The starting design is a 64-residue, three-helix minibinder set against a PRC-barrel domain-containing protein from Enterococcus.

Target sequence: MIETDYSYSNQLLELYSKDIDDYGSESFSLGYILQDLGSFILFMSISETGTLDSIQIRSKKYLVKIIDDSAYIRMYEFFVSYNKINKSFDNYDLGSIINLEKIKTIDDLLTNNLVLKKSVTVIHSNDESVFTGKINLLDSKKLVLSIIDYESITKTNKKTINIDDLICIDIVSVENFLLDKYIETNHL

Starting design: KIMSRLAEILREVVREAPPGASPREIRAEAEARMFDALREEYGMGPGNARHHIRVFFRYVQRFR

Here is the predicted structure of the unmutated complex.
Amino acid sequence: MIETDYSYSNQLLELYSKDIDDYGSESFSLGYILQDLGSFILFMSISETGTLDSIQIRSKKYLVKIIDDSAYIRMYEFFVSYNKINKSFDNYDLGSIINLEKIKTIDDLLTNNLVLKKSVTVIHSNDESVFTGKINLLDSKKLVLSIIDYESITKTNKKTINIDDLICIDIVSVENFLLDKYIETNHL
Amino acid sequence: KIMSRLAEILREVVREAPPGASPREIRAEAEARMFDALREEYGMGPGNARHHIRVFFRYVQRFR
């Protein structure tokens, strides 16, 4: 029986999402489920070199299966362990941004990004467009995002996104951390 | 749908790849085709197109 319970404490997983075409192609993210958030999960994604890449809120309705053991997983368990021993797993200490003991809901997580002015990356279900930027307004049903235009690296329009329309949202990522530092340093 | 279109392109490149093509070679070809599709079919500037491709590959580590 396929596991529908998201209790995978400290276990590296292959997380399979719905793609545009299921009849012969599979893709997955590698990482850890940090917490079950009801309609969503909190997921720590691991890079191809076994380092922390991002912490993501992912919609359960777009997940199709979870694999908890494979040759690929066993190799990456070694990569992660090797990087941790060499203090290279999380070079920017991004894992410490989230206090899991105080998190109960997706709203708790997004409020943290709002207050600390940390950029998020959103894929929403309408057209699967990607938006990166800072949250300006948040309530239980929606968020308002000031979008970064990657042509100029400047703020452009605001976008209102219904939380029920989220496929996924990166609340922490190496890329967004560096983007935020670049913006701060250059007073953009 | 943009991410679904990118996944379709990746699948085509994997299917067409010669035996022995490396994952890096497959990804490079896929990224080139994805870039062109985002530019032509979705009217994206090159910066935004590359951003979409980076986000796509954040969620896709193994393909095929």

The structures and binding outcomes here are all predictions, with no experimental measurements behind them.

The binder's N-terminus and first helix hydrogen-bond to target D127 and E128. Helix 3 lies across the target's strands, with binder V55 against target T121, I123 and V130, and binder R54 and R58 pairing with acidic side chains. The C-terminal loop then runs alongside target F28. Each trial modifies the parent, meaning the best design so far.

Trial 1, I2V, is predicted to be an affinity-neutral change. At the start of helix 1, valine keeps the backbone hydrogen bond to target D127 but gives up isoleucine's packing against target S129, which apparently matters little. The parent stays.

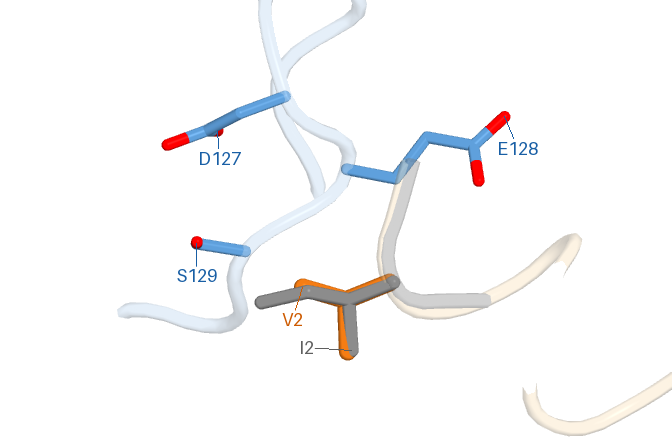
I2V beside target D127, E128 and S129, with the old side chain gray, the new one orange and target residues blue. Dashes in these pictures mark polar contacts in a single prediction; a bond that most other predictions lack is treated as absent in the text.

With Y59F applied in trial 2, predicted binding is enhanced. Removing the hydroxyl from this helix 3 residue costs a hydrogen bond to target D170. The ring stays against target R58, I123 and C168 and picks up I20, while its backbone bond moves from target S29 to F28. This largely nonpolar patch probably suits a ring with no polar group to bury. Y59F is carried forward.

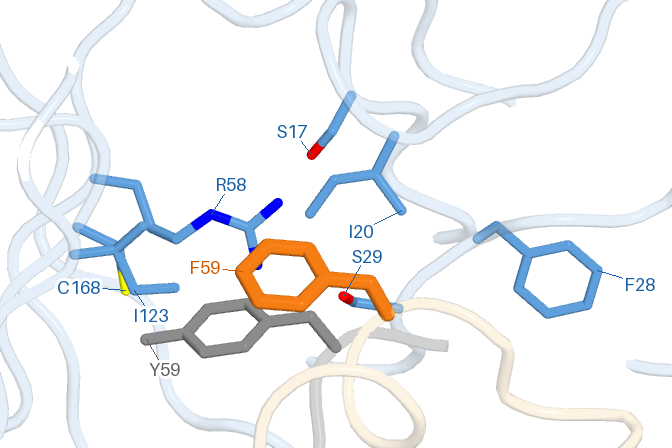
Y59F among target I20, F28, R58, I123 and C168.

In trial 3, the binder with R11Y is a weaker predicted hit than the parent. On helix 1, arginine forms a salt bridge with target D22; tyrosine instead rests against target Y23 and E26. That packing seems a poor trade for charge pairing on this acidic loop, and the arginine stays.

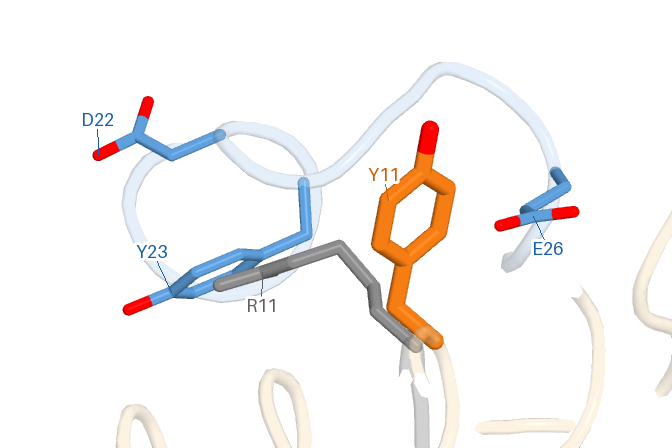
R11Y near target D22, Y23 and E26.

Carrying S4N and F59Y in trial 4, the binder is greatly impaired in computed binding. On helix 1, serine hydrogen-bonds to target E128 and the D19 backbone, whereas asparagine turns to target Y23. The restored tyrosine bonds to target S17 and leaves I20. Undoing trial 2 presumably explains part of the loss, and its size suggests that S4N adds to it. Neither is kept.

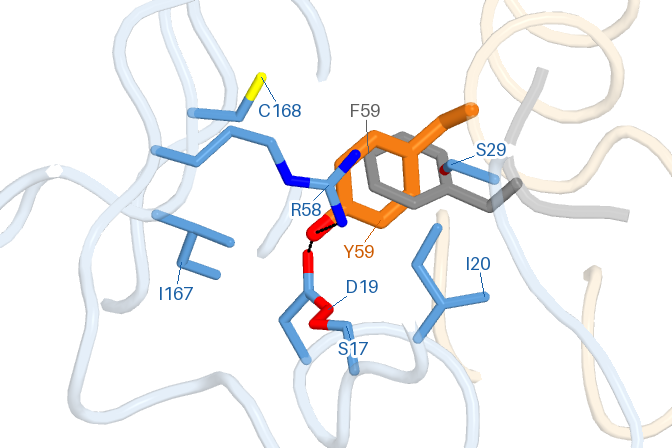
F59Y among target S17, I20, S29, R58 and C168.

In trial 5, the model says Q61R weakens the interface. In the C-terminal loop, glutamine lies against target F28, L30 and Y72 and bonds to the backbone of target I46 and S47. Arginine keeps the hydrogen bonds but loses L30 and Y72, so a longer, charged side chain may fit this niche less well. The parent stands.

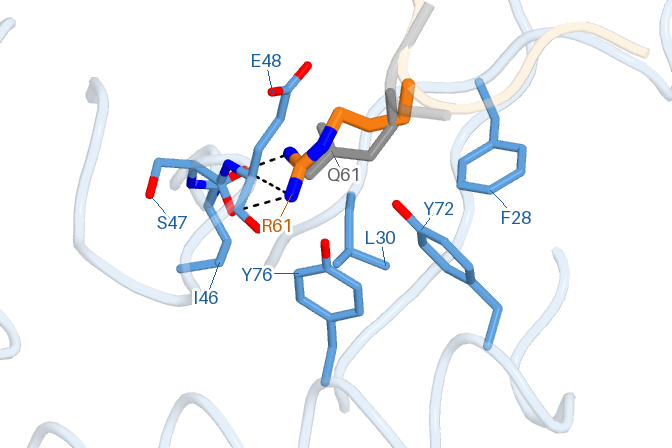
Q61R with target F28, L30, I46, S47 and Y72.

Trial 6 combines F59V and Q61F, a pair predicted to reduce affinity. Valine still touches target I123 and C168 but no longer packs against target I20 or R58. The phenylalanine at 61 sits by target E26 and S27, abandoning glutamine's niche and hydrogen bonds. Either change could be responsible, and both are dropped.

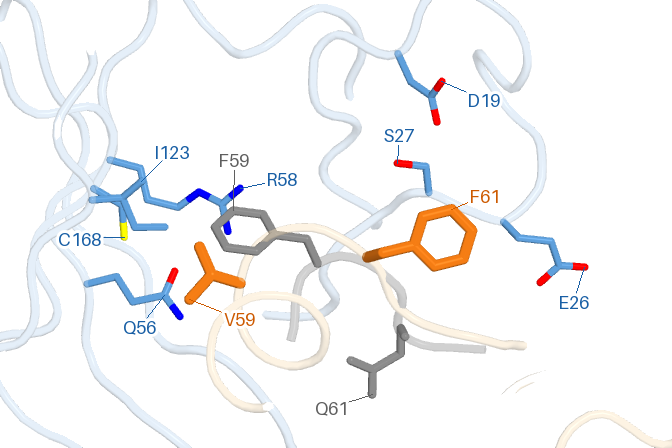
F59V and Q61F with target E26, S27, R58, I123 and C168.

With Q61M applied in trial 7, modelled binding is reduced. Methionine fills the niche and reaches target E48 and Y76 too, but cannot donate hydrogen bonds to the backbone of target I46 and S47. Extra packing apparently fails to replace them, although arginine showed that those bonds alone are insufficient. Glutamine stays.

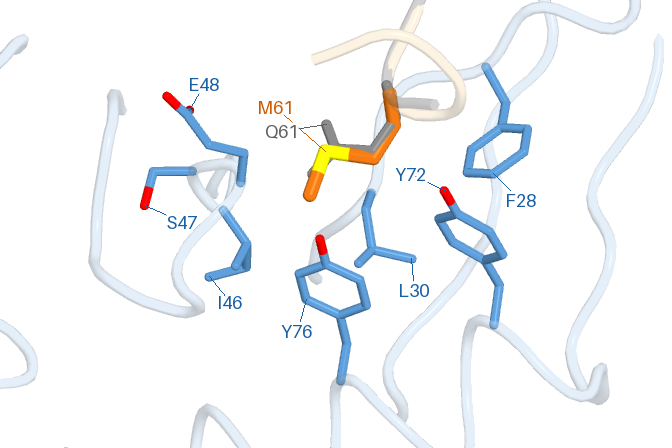
Q61M among target F28, L30, I46, S47, E48 and Y76.

In trial 8, the binder with S4K and R64Y is a far weaker predicted hit than the parent. Lysine pairs with target D22 but gives up serine's bonds to target D19 and E128. At the C-terminus, arginine's salt bridge to target D53 and bond to the I46 backbone give way to a tyrosine that only grazes target E26. Both ends lose polar anchors, so the blame cannot be divided. The pair is discarded.

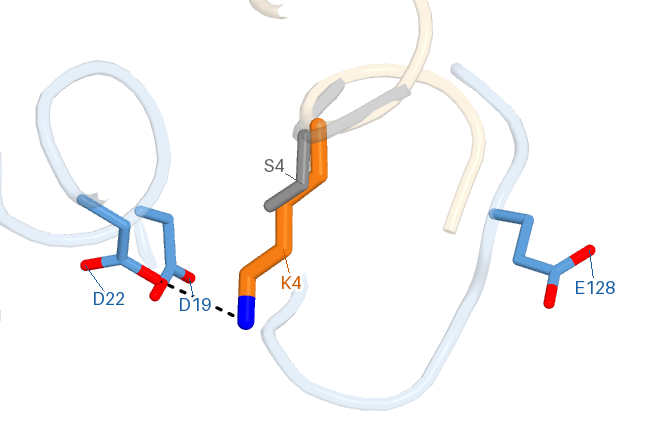
S4K near target D19, D22 and E128.

Carrying P23R and R62H in trial 9, the binder is improved in predicted binding. On helix 2, proline has no lasting target contact, while arginine hydrogen-bonds to target Y72 and Y76. In the loop, binder R62 lies against target E26, F28 and Y72. With histidine there and the pose shifted, position 62 takes over the niche that binder Q61 held. It packs with target F28, L30, Y72 and Y76 and bonds to Y72 and the backbones of F28 and I46. A compact polar ring plausibly suits these aromatic surroundings, but neither change is tested alone. Both are carried forward.

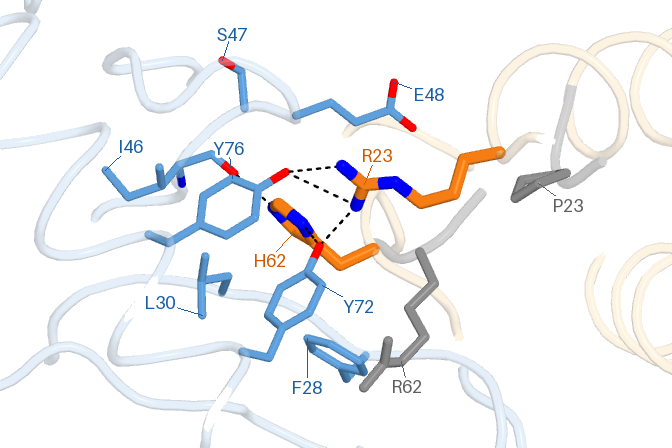
R62H and P23R with target F28, L30, I46, Y72 and Y76.

In trial 10, the model says Q61P strengthens the interface. In the shifted pose, glutamine merely leans on target S47, and proline makes only glancing contact with target F28 and nearby residues. These contacts do not explain the gain; proline may stiffen the loop beside binder H62. Q61P joins the parent.

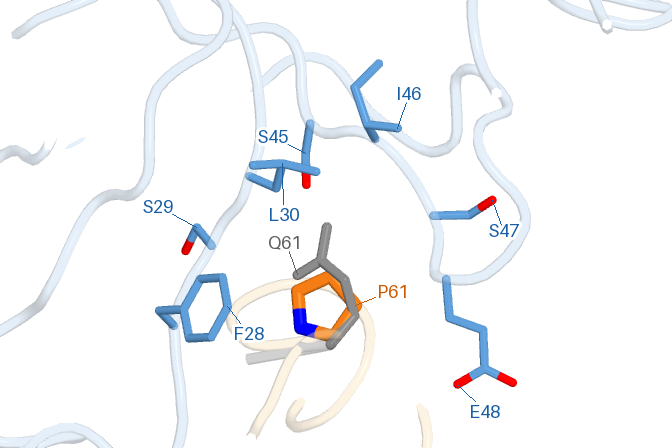
Q61P near target F28, S29, S45, I46 and E48.

Trial 11, R64W, is computed to be an affinity-reducing change. The terminal arginine now forms a salt bridge with target E14 and a hydrogen bond with target Y16. Tryptophan loses both while retaining the backbone bond to target E26 and the packing against F28, which suggests that the charged tip matters. Arginine stays.

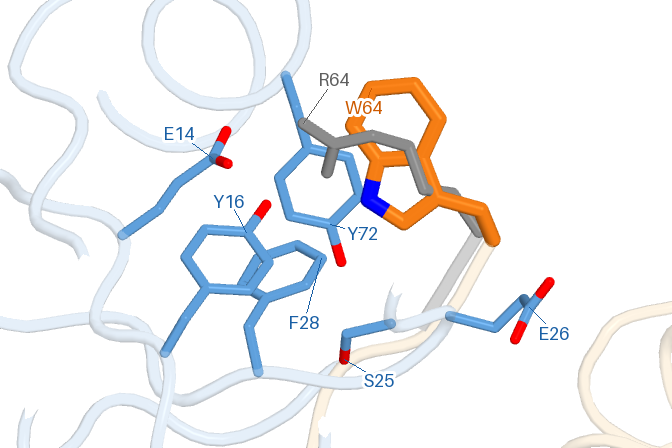
R64W beside target E14, Y16, E26 and F28.

With S4H and R64N applied in trial 12, expected binding is sharply reduced. Histidine keeps only its backbone bond to target E128, losing serine's side-chain bonds. Asparagine keeps only its backbone bond to target E26, losing E14, Y16 and F28. Again both ends appear to loosen together, and neither change is kept.

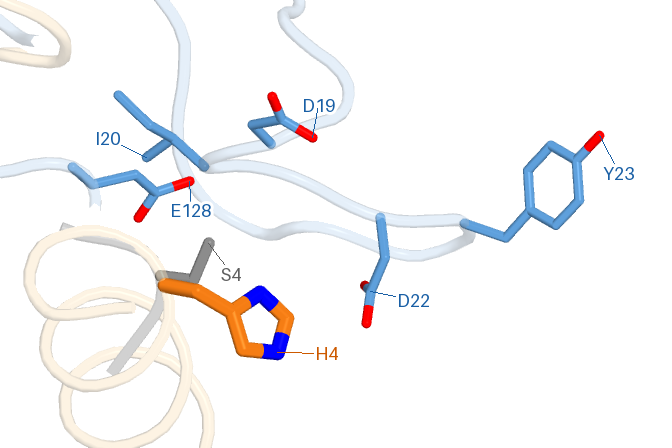
S4H near target D19, I20, D22, Y23 and E128.

In trial 13, the binder with V14H is predicted to be a comparable hit to the parent. Valine on helix 1 rests against target E26, which histidine only brushes. Binder R15 also loses its salt bridge to E26, perhaps offset by binder F59 meeting target I20. The parent stays.

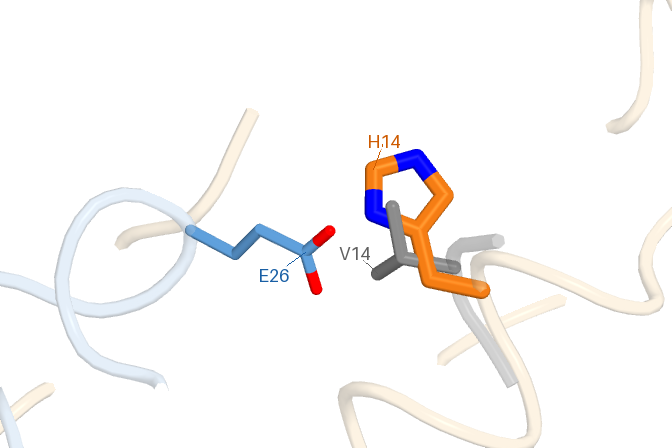
V14H beside target E26.

Carrying R11F in trial 14, the binder is essentially unchanged in modelled binding. Phenylalanine keeps arginine's packing against target E26 and adds Y23. Tyrosine made the same contacts in trial 3, but this parent has no salt bridge from position 11 to target D22 to lose, which may be why a ring is now tolerated. The change is not adopted.

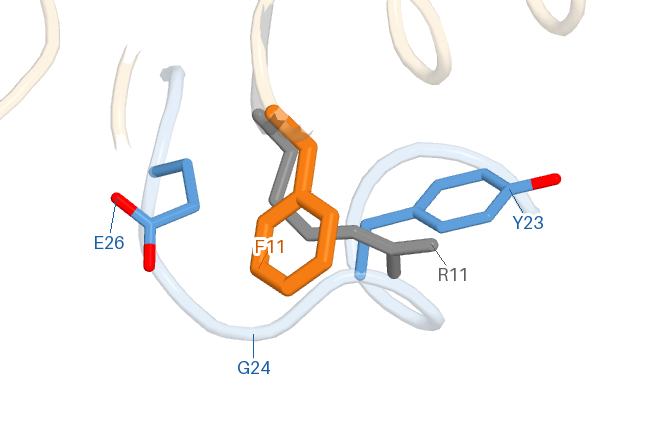
R11F beside target Y23, G24 and E26.

In trial 15, the model says S4N with G47M weakens the interface. Asparagine keeps a side-chain bond to target E128 but loses the bond to the target D19 backbone, and the binder's N-terminal backbone lets go of target D127 and E128. At the start of helix 3, methionine preserves glycine's backbone bond to target E151 and adds packing against Y150 and E151. The N-terminal losses look the likelier cause, though the changes are not separated. Both are dropped.

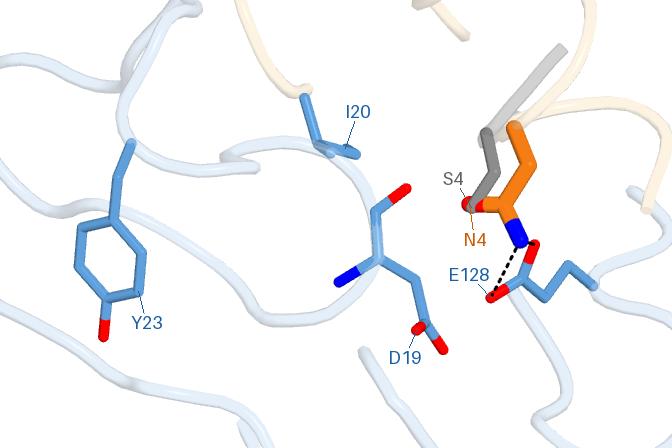
S4N near target D19, I20, Y23 and E128.

The best design is the one from trial 10, carrying P23R, Y59F, Q61P and R62H, and it is predicted to bind far better than the start, with a confidently modelled interface.

Final design: KIMSRLAEILREVVREAPPGASRREIRAEAEARMFDALREEYGMGPGNARHHIRVFFRFVPHFR

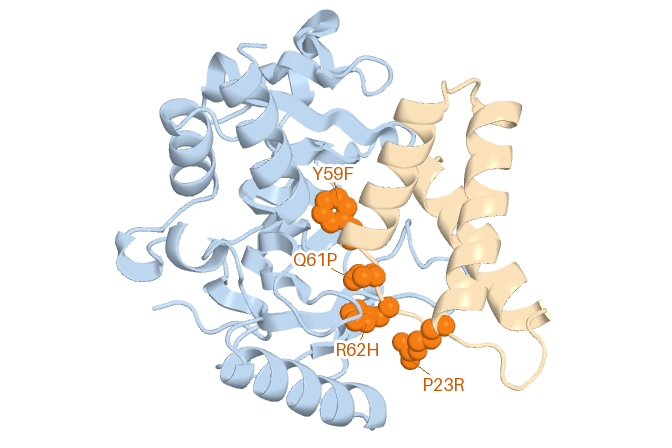
The final complex, with the target pale blue, the binder pale orange and side chains that differ from the start as orange spheres.

For this target, the predictions favor a nonpolar center held by polar anchors. Binder M3, V55 and F59 cover the patch around target I123, with phenylalanine preferred to tyrosine at 59. Binder N48, R54 and R58, never varied, engage target D149, E151, D170 and E175. Binder H62 and R23, favored as a pair, offer packing and hydrogen bonds around target Y72 and Y76, and proline suits position 61 once position 62 occupies that niche. At the ends, the predictions favor a small hydrogen-bonding serine at binder position 4 and arginine at 64. Binder positions 2 and 14 look more forgiving, as does 11 when it has no salt bridge to lose. The things to avoid are trading salt bridges or hydrogen bonds for extra bulk and, probably, enlarging position 4, although that was only tried alongside other changes.